Mutating a minibinder against an MmcQ/YjbR family protein

We began with a helical minibinder of 83 residues that had no reliably predicted place on its target, an MmcQ/YjbR family DNA-binding protein from Oscillospiraceae.

The starting binder read: QKKFNPDKFFLYNLNGEFSDSEISQIVKQGKIALKNLDKFSDEELEKIIAILEHAFDQSDNDQSYIIWRQIRKVYKFRKKRKQ

The target read: MTKEEYLEFCGNLGGAVLDSPFSDDFESVVARHSAGRKWFALVMKLGEKWVVNLKCEPLEADFLRKIYEGVIPAYHMNKTHWNTVFLDSDVPRAEIERMTLASFALTEKKIRTGKNREILPK

The predicted pose of the binder on its target:
């Protein structure tokens, strides 16, 4: 899966925004929620290869790292909750898309982070 | 705060959630730590990275960018030191 194909997939997700917020890195792209503004994907280069960093349930993250060579503990992010996924690897496109949708869901459900005082109606 | 406080900073609980106030304090302490990276051991740099990464995961977009830049600078410094 190319970087361009991946970004097109993210841009076609309803409620997703692509950002390039890095003044010193014009190649890296953040995919975030339009409403909550949380990052769900960070596309960047790792050496010569394109990767995406995705949030993942810790047990699922560990499982994916065991079955795919193209899934490793995240660089520059919390390794318990994030994976680094090589876009051009043994990971099928359908799996990259599924992992992206899982990350999107995991980053969407927070109404206000750090507030556990009561349950707000939804 | 104009000084890095290692006794407080290194005690942040990586198994829990950070409040907005804690994330704000971690960002401030991270900026101070970045000015003195040469004074930290490799083990201390790893702890700084772990705390910043945990805060990043719980931050909003504006703080996410700031924290991510701090993390990247610590990684860059560590790579340079190993040369």

All the structures and effects on binding here came from computation, and none from experiment. Each trial mutated the best design so far, which we will call the parent, and was compared with it.

1. The first mutation, N to D at position 61 in the binder's fourth helix, left predicted binding unchanged. Neither version could be placed on the target with confidence, so we had no contacts to interpret. The starting design remained the parent.

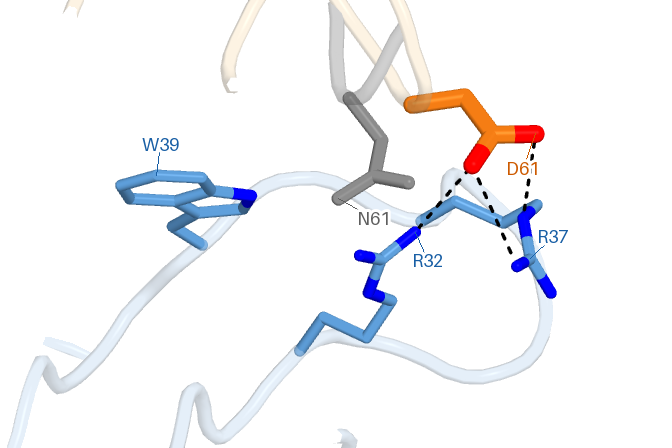
N to D at position 61, with the old side chain gray, the new one orange, and target residues R32, R37 and W39 blue. These views use one predicted model apiece and draw its polar contacts as dashes; the text follows the consensus of the predictions, so the two can differ.

2. Next came E to Q at position 53 in helix 3, together with S to Q at position 64 in helix 4, and predicted binding was greatly improved. The binder now had a defined seat. Its Q53 hydrogen-bonded to the backbone of target H76 and M77 and rested against M77 and N78. Its Q64 lay against target W39 and hydrogen-bonded to that residue's backbone. This trial could not divide the credit, and both mutations were carried forward.

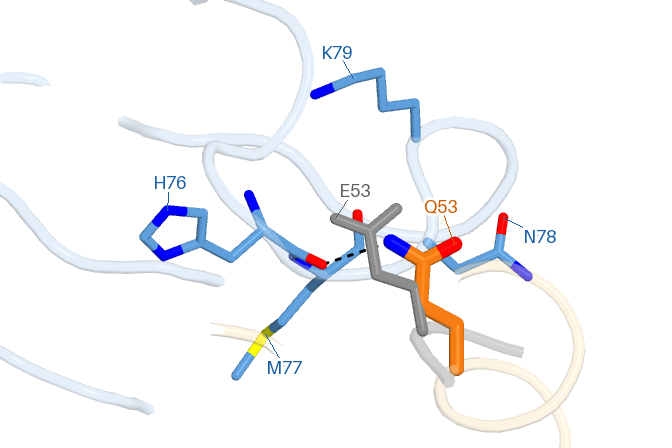
E to Q at position 53, with target H76, M77, N78 and K79.

3. R to Q at position 69, in helix 4, was predicted to be helpful. The arginine had found no consistent partner, whereas the glutamine settled against target F22. A shorter, uncharged side chain may have sat more easily beside that aromatic ring. This design became the parent.

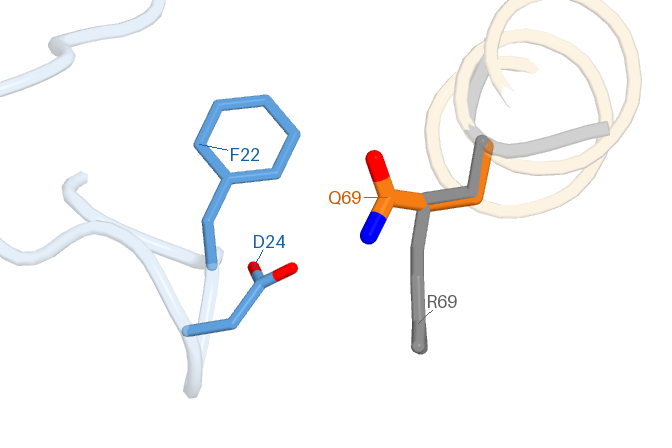
R to Q at position 69, with target F22 and D24.

4. Q to L at position 53 was expected to hurt badly. Leucine still touched target M77 and N78, but its hydrocarbon side chain could not form glutamine's hydrogen bonds to the loop backbone, which probably explained the loss. Farther away, binder S59 lost its backbone bond to target K38, and binder W68 parted from target M44. We kept the glutamine.

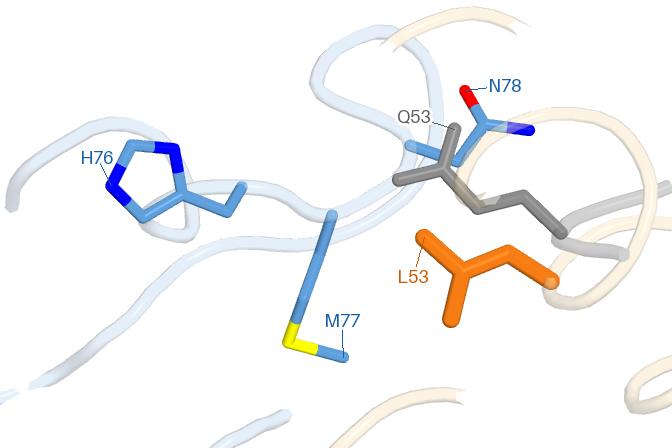
Q to L at position 53, with target H76, M77 and N78.

5. D to E at position 62, in helix 4, was predicted to be harmless. Both acids formed a salt bridge with target R37, suggesting that the pairing tolerated an extra methylene. With no gain, the parent stayed as it was.

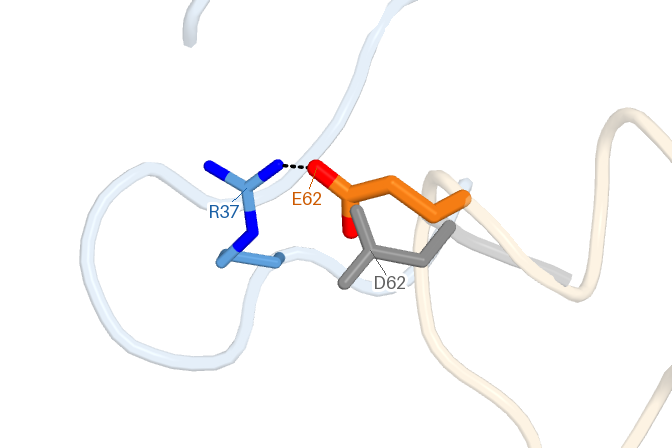
D to E at position 62, with target R37.

6. With Q to Y at position 64, the design was expected to be a much weaker binder. Glutamine had both touched target W39 and bonded to its backbone; with tyrosine, the binder's whole placement became uncertain. Perhaps the rigid ring could not reproduce the amide's fit. The mutation was dropped.

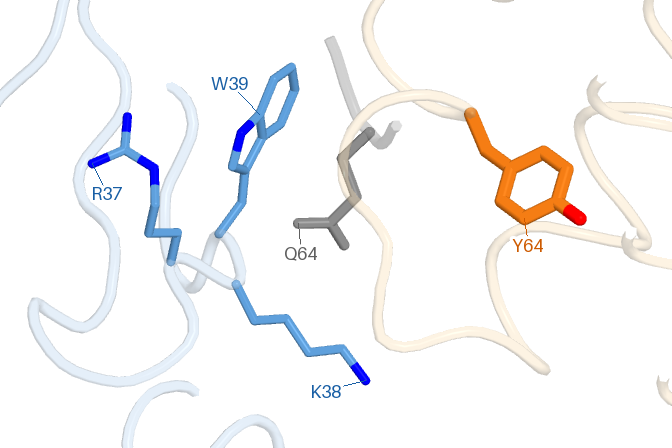
Q to Y at position 64, with target R37, K38 and W39.

7. Y to I at position 65, in helix 4, improved predicted binding. Tyrosine had leaned on target P21 and F22, and isoleucine kept both while also reaching W39. The compact, branched side chain apparently fitted better among these nonpolar rings, and it passed into the new parent.

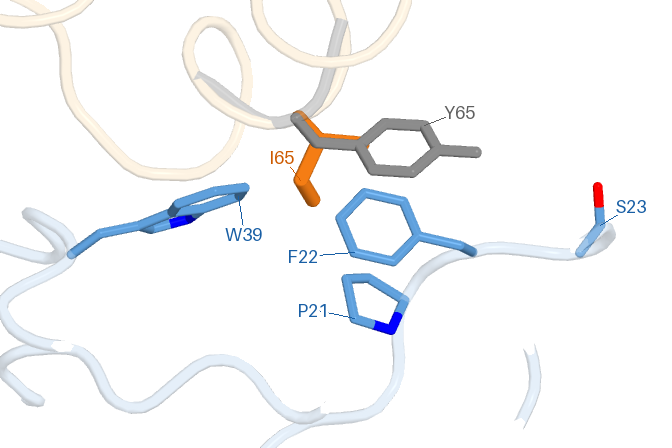
Y to I at position 65, with target P21, F22, S23 and W39.

8. After D to E at position 60, in the loop between binder helices 3 and 4, predicted binding was unchanged. Either acid lay against target R37, and the longer one found no new partner. The aspartate stayed.

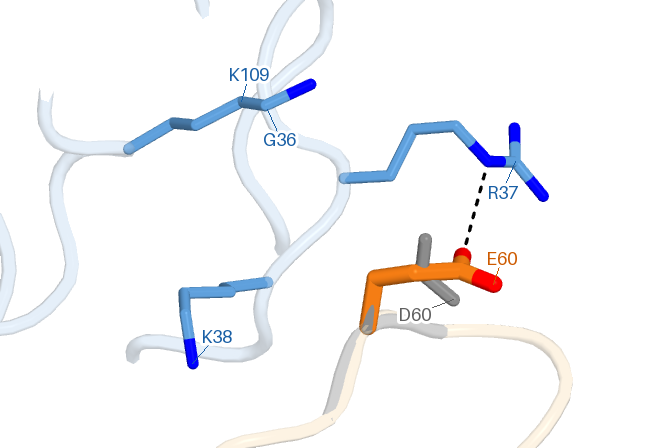
D to E at position 60, with target G36, R37, K38 and K109.

9. N to G at position 61 was predicted to be very harmful. Asparagine had nestled against target R32, R37 and W39, with a hydrogen bond to W39 and a backbone-to-backbone bond with R37. Glycine made only a backbone bond to target R32. Binder D60 also lost touch with target R37, and binder W68 with target M44. Removing the side chain likely emptied this niche and may have loosened the helix, so asparagine was retained.

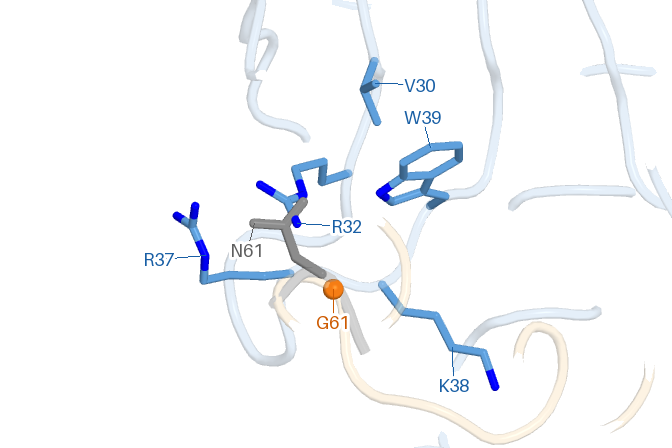
N to G at position 61, with target V30, R32, R37, K38 and W39.

10. S to A at position 59, in the binder's loop, was expected neither to help nor to hurt. Serine's backbone had hydrogen-bonded to target K38, while alanine only grazed that residue. That bond therefore seemed dispensable on its own. The parent was kept.

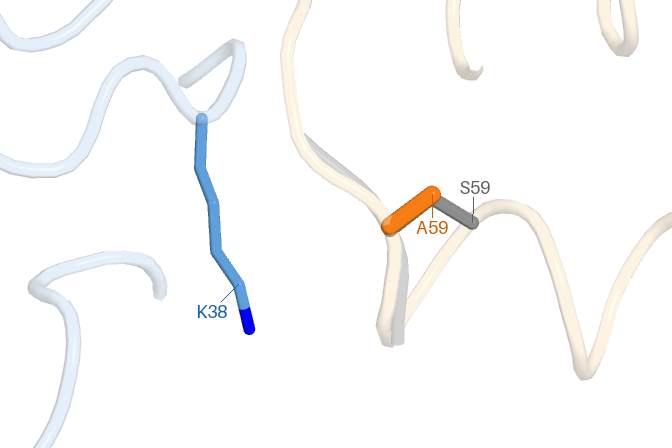
S to A at position 59, with target K38.

11. W to F at position 68, in helix 4, was predicted to be harmless. Tryptophan had spread across target F22, W39, L42, M44, H76 and M77. Phenylalanine gave up the methionines but held the rest, and binder R72 gained a salt bridge with target D25. The smaller ring may have sufficed, or the new bridge may have compensated. Tryptophan remained in the parent.

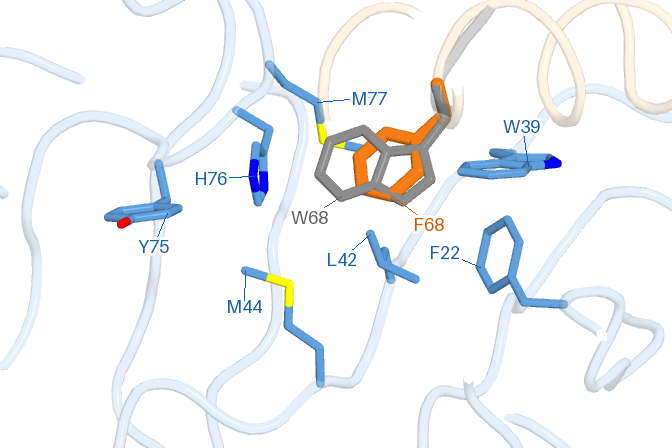
W to F at position 68, with target F22, W39, L42, M44, Y75, H76 and M77.

12. W to L at position 68 sharply reduced predicted binding. Of tryptophan's target partners, leucine reached only F22 and W39, losing even L42 and H76, which phenylalanine had preserved. Hydrophobicity alone seemed insufficient, and a broad aromatic ring was probably needed to span this surface. We left the mutation behind.

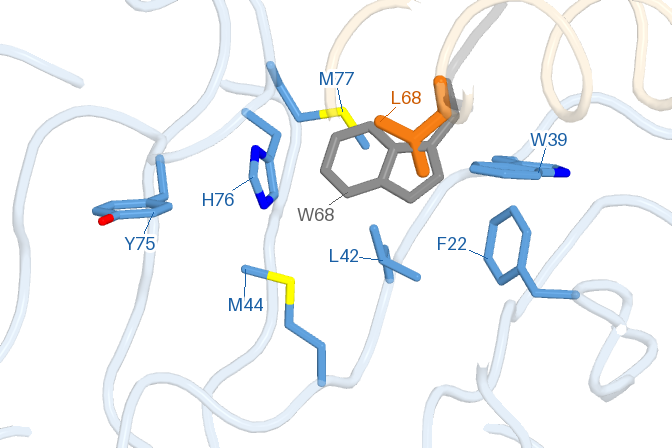
W to L at position 68, with target F22, W39, L42, M44, Y75, H76 and M77.

13. Q to S at position 64, restoring the starting residue, was expected to give a far weaker binder. Serine still touched target W39 but no longer bonded to its backbone, and binder S59 lost its bond to target K38. This isolated one mutation from trial 2 and showed that Q64 mattered in this parent, plausibly because it had the reach that serine lacked. Glutamine stayed.

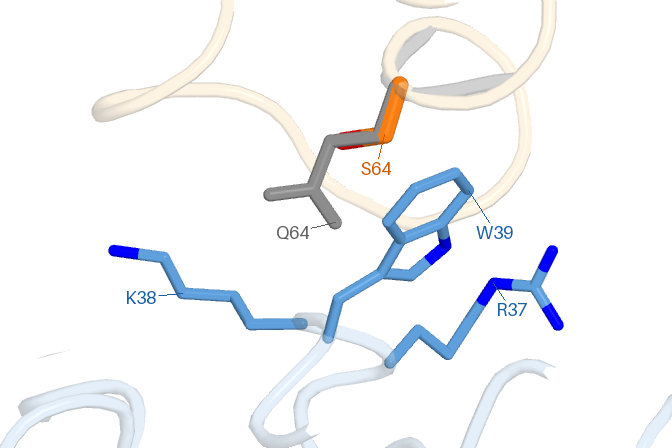
Q to S at position 64, with target R37, K38 and W39.

14. Q to L at position 53 with F to M at position 56, both in helix 3, was predicted to be very harmful. Leucine lost the hydrogen bonds to the target backbone and touched only M77. Phenylalanine had rested on target W39, M77 and W82, whereas methionine made no lasting contact. Since the leucine alone had already been very costly, the methionine's share could not be judged. Neither was kept.

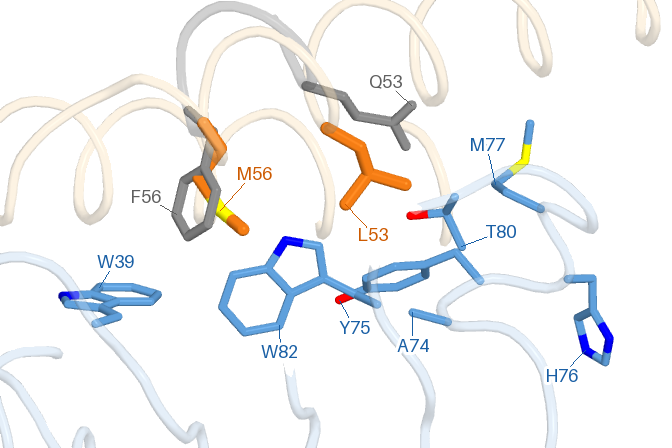
Q to L at position 53 and F to M at position 56, with target residues including W39, H76, M77 and W82.

15. N to S at position 61 was expected to hurt. Serine preserved the hydrogen bonds to target R37 and W39 and still lay against R37, but no longer fitted against R32 or W39. The bond from binder S59 to target K38 also disappeared. Filling the niche partway may explain why serine cost less than glycine had. The parent stood.

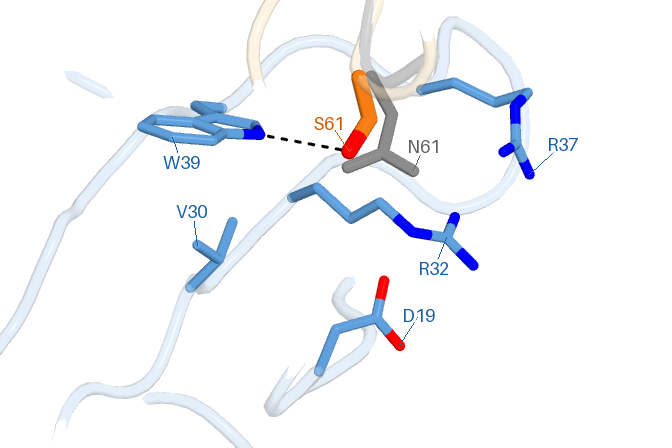
N to S at position 61, with target D19, V30, R32, R37 and W39.

16. With I to W at position 65, predicted binding was greatly reduced. Tryptophan touched target P21 and W39 but lost isoleucine's contact with F22. Like tyrosine, it met only part of the patch, suggesting that large rings had an awkward shape for this spot. Isoleucine was retained.

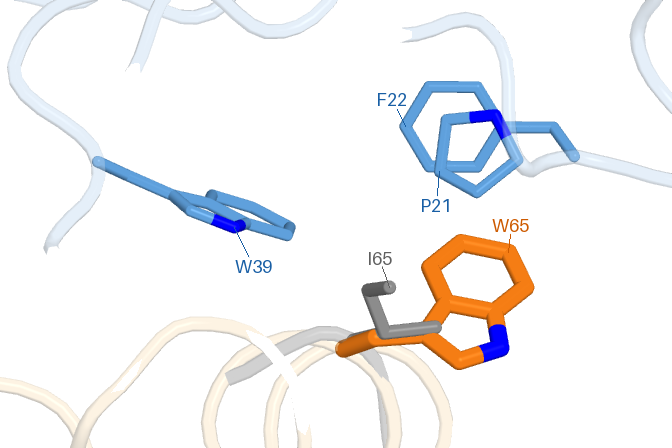
I to W at position 65, with target P21, F22 and W39.

17. D to K at position 57 in helix 3, combined with Q to M at position 64, was expected to make a much weaker binder. In the parent, D57 had hydrogen-bonded to target W82 and, through its backbone, to K38, while Q64 had bonded to the backbone of target W39. The variant had no dependable placement, so contacts could not tell us whether the charge reversal, the lost amide or both were responsible. Both mutations were discarded.

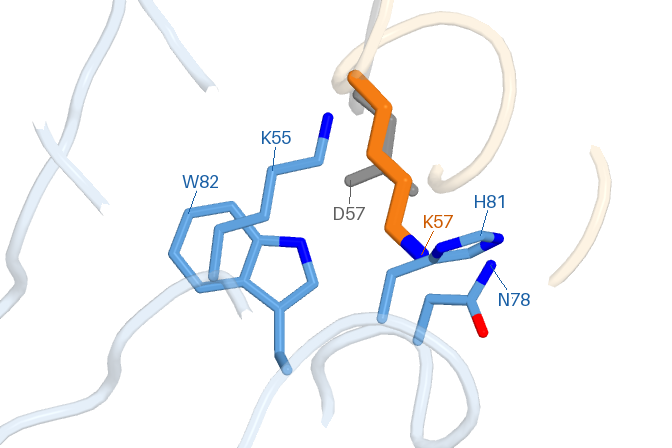
D to K at position 57, with the variant laid onto the parent's pose beside target K55, N78, H81 and W82.

The best design overall came from trial 7 and carried E to Q at position 53, S to Q at position 64, Y to I at position 65 and R to Q at position 69. It had a confidently modelled interface and was expected to be a far stronger binder than the start.

Its sequence read: QKKFNPDKFFLYNLNGEFSDSEISQIVKQGKIALKNLDKFSDEELEKIIAILQHAFDQSDNDQQIIIWQQIRKVYKFRKKRKQ

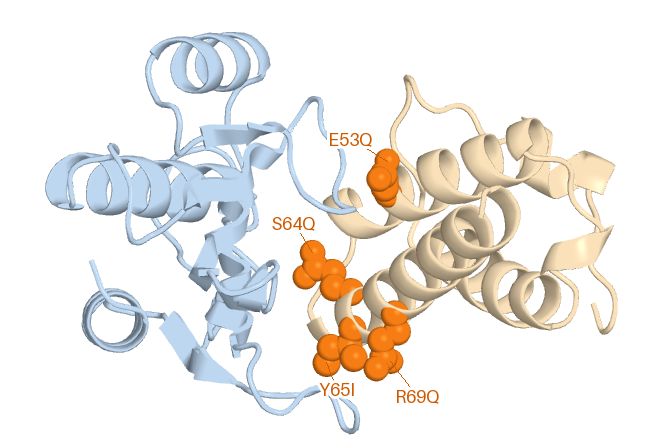
The final complex, with the target pale blue, the binder pale orange, and side chains that differ from the start as orange spheres.

So what did this target want? The predictions favored amide side chains that combined close contact with hydrogen bonds: binder Q53 at the backbone of target H76 and M77, binder Q64 at the backbone of target W39, and binder N61 among target R32, R37 and W39. On the nonpolar surface around target F22 and W39, they favored a compact isoleucine at binder position 65, an aromatic ring at 68, and glutamine over arginine at 69.

Binder F56 and D57 met target W82, binder I71, R72 and Y75 gathered around target H76, and R72 also paired with target D24, though none of these was mutated alone. Binder positions 59, 60 and 62 tolerated conservative changes without gain. The predictions argued against leucine at 53 or 68, glycine or serine at 61, serine or tyrosine at 64, and bulky aromatics at 65.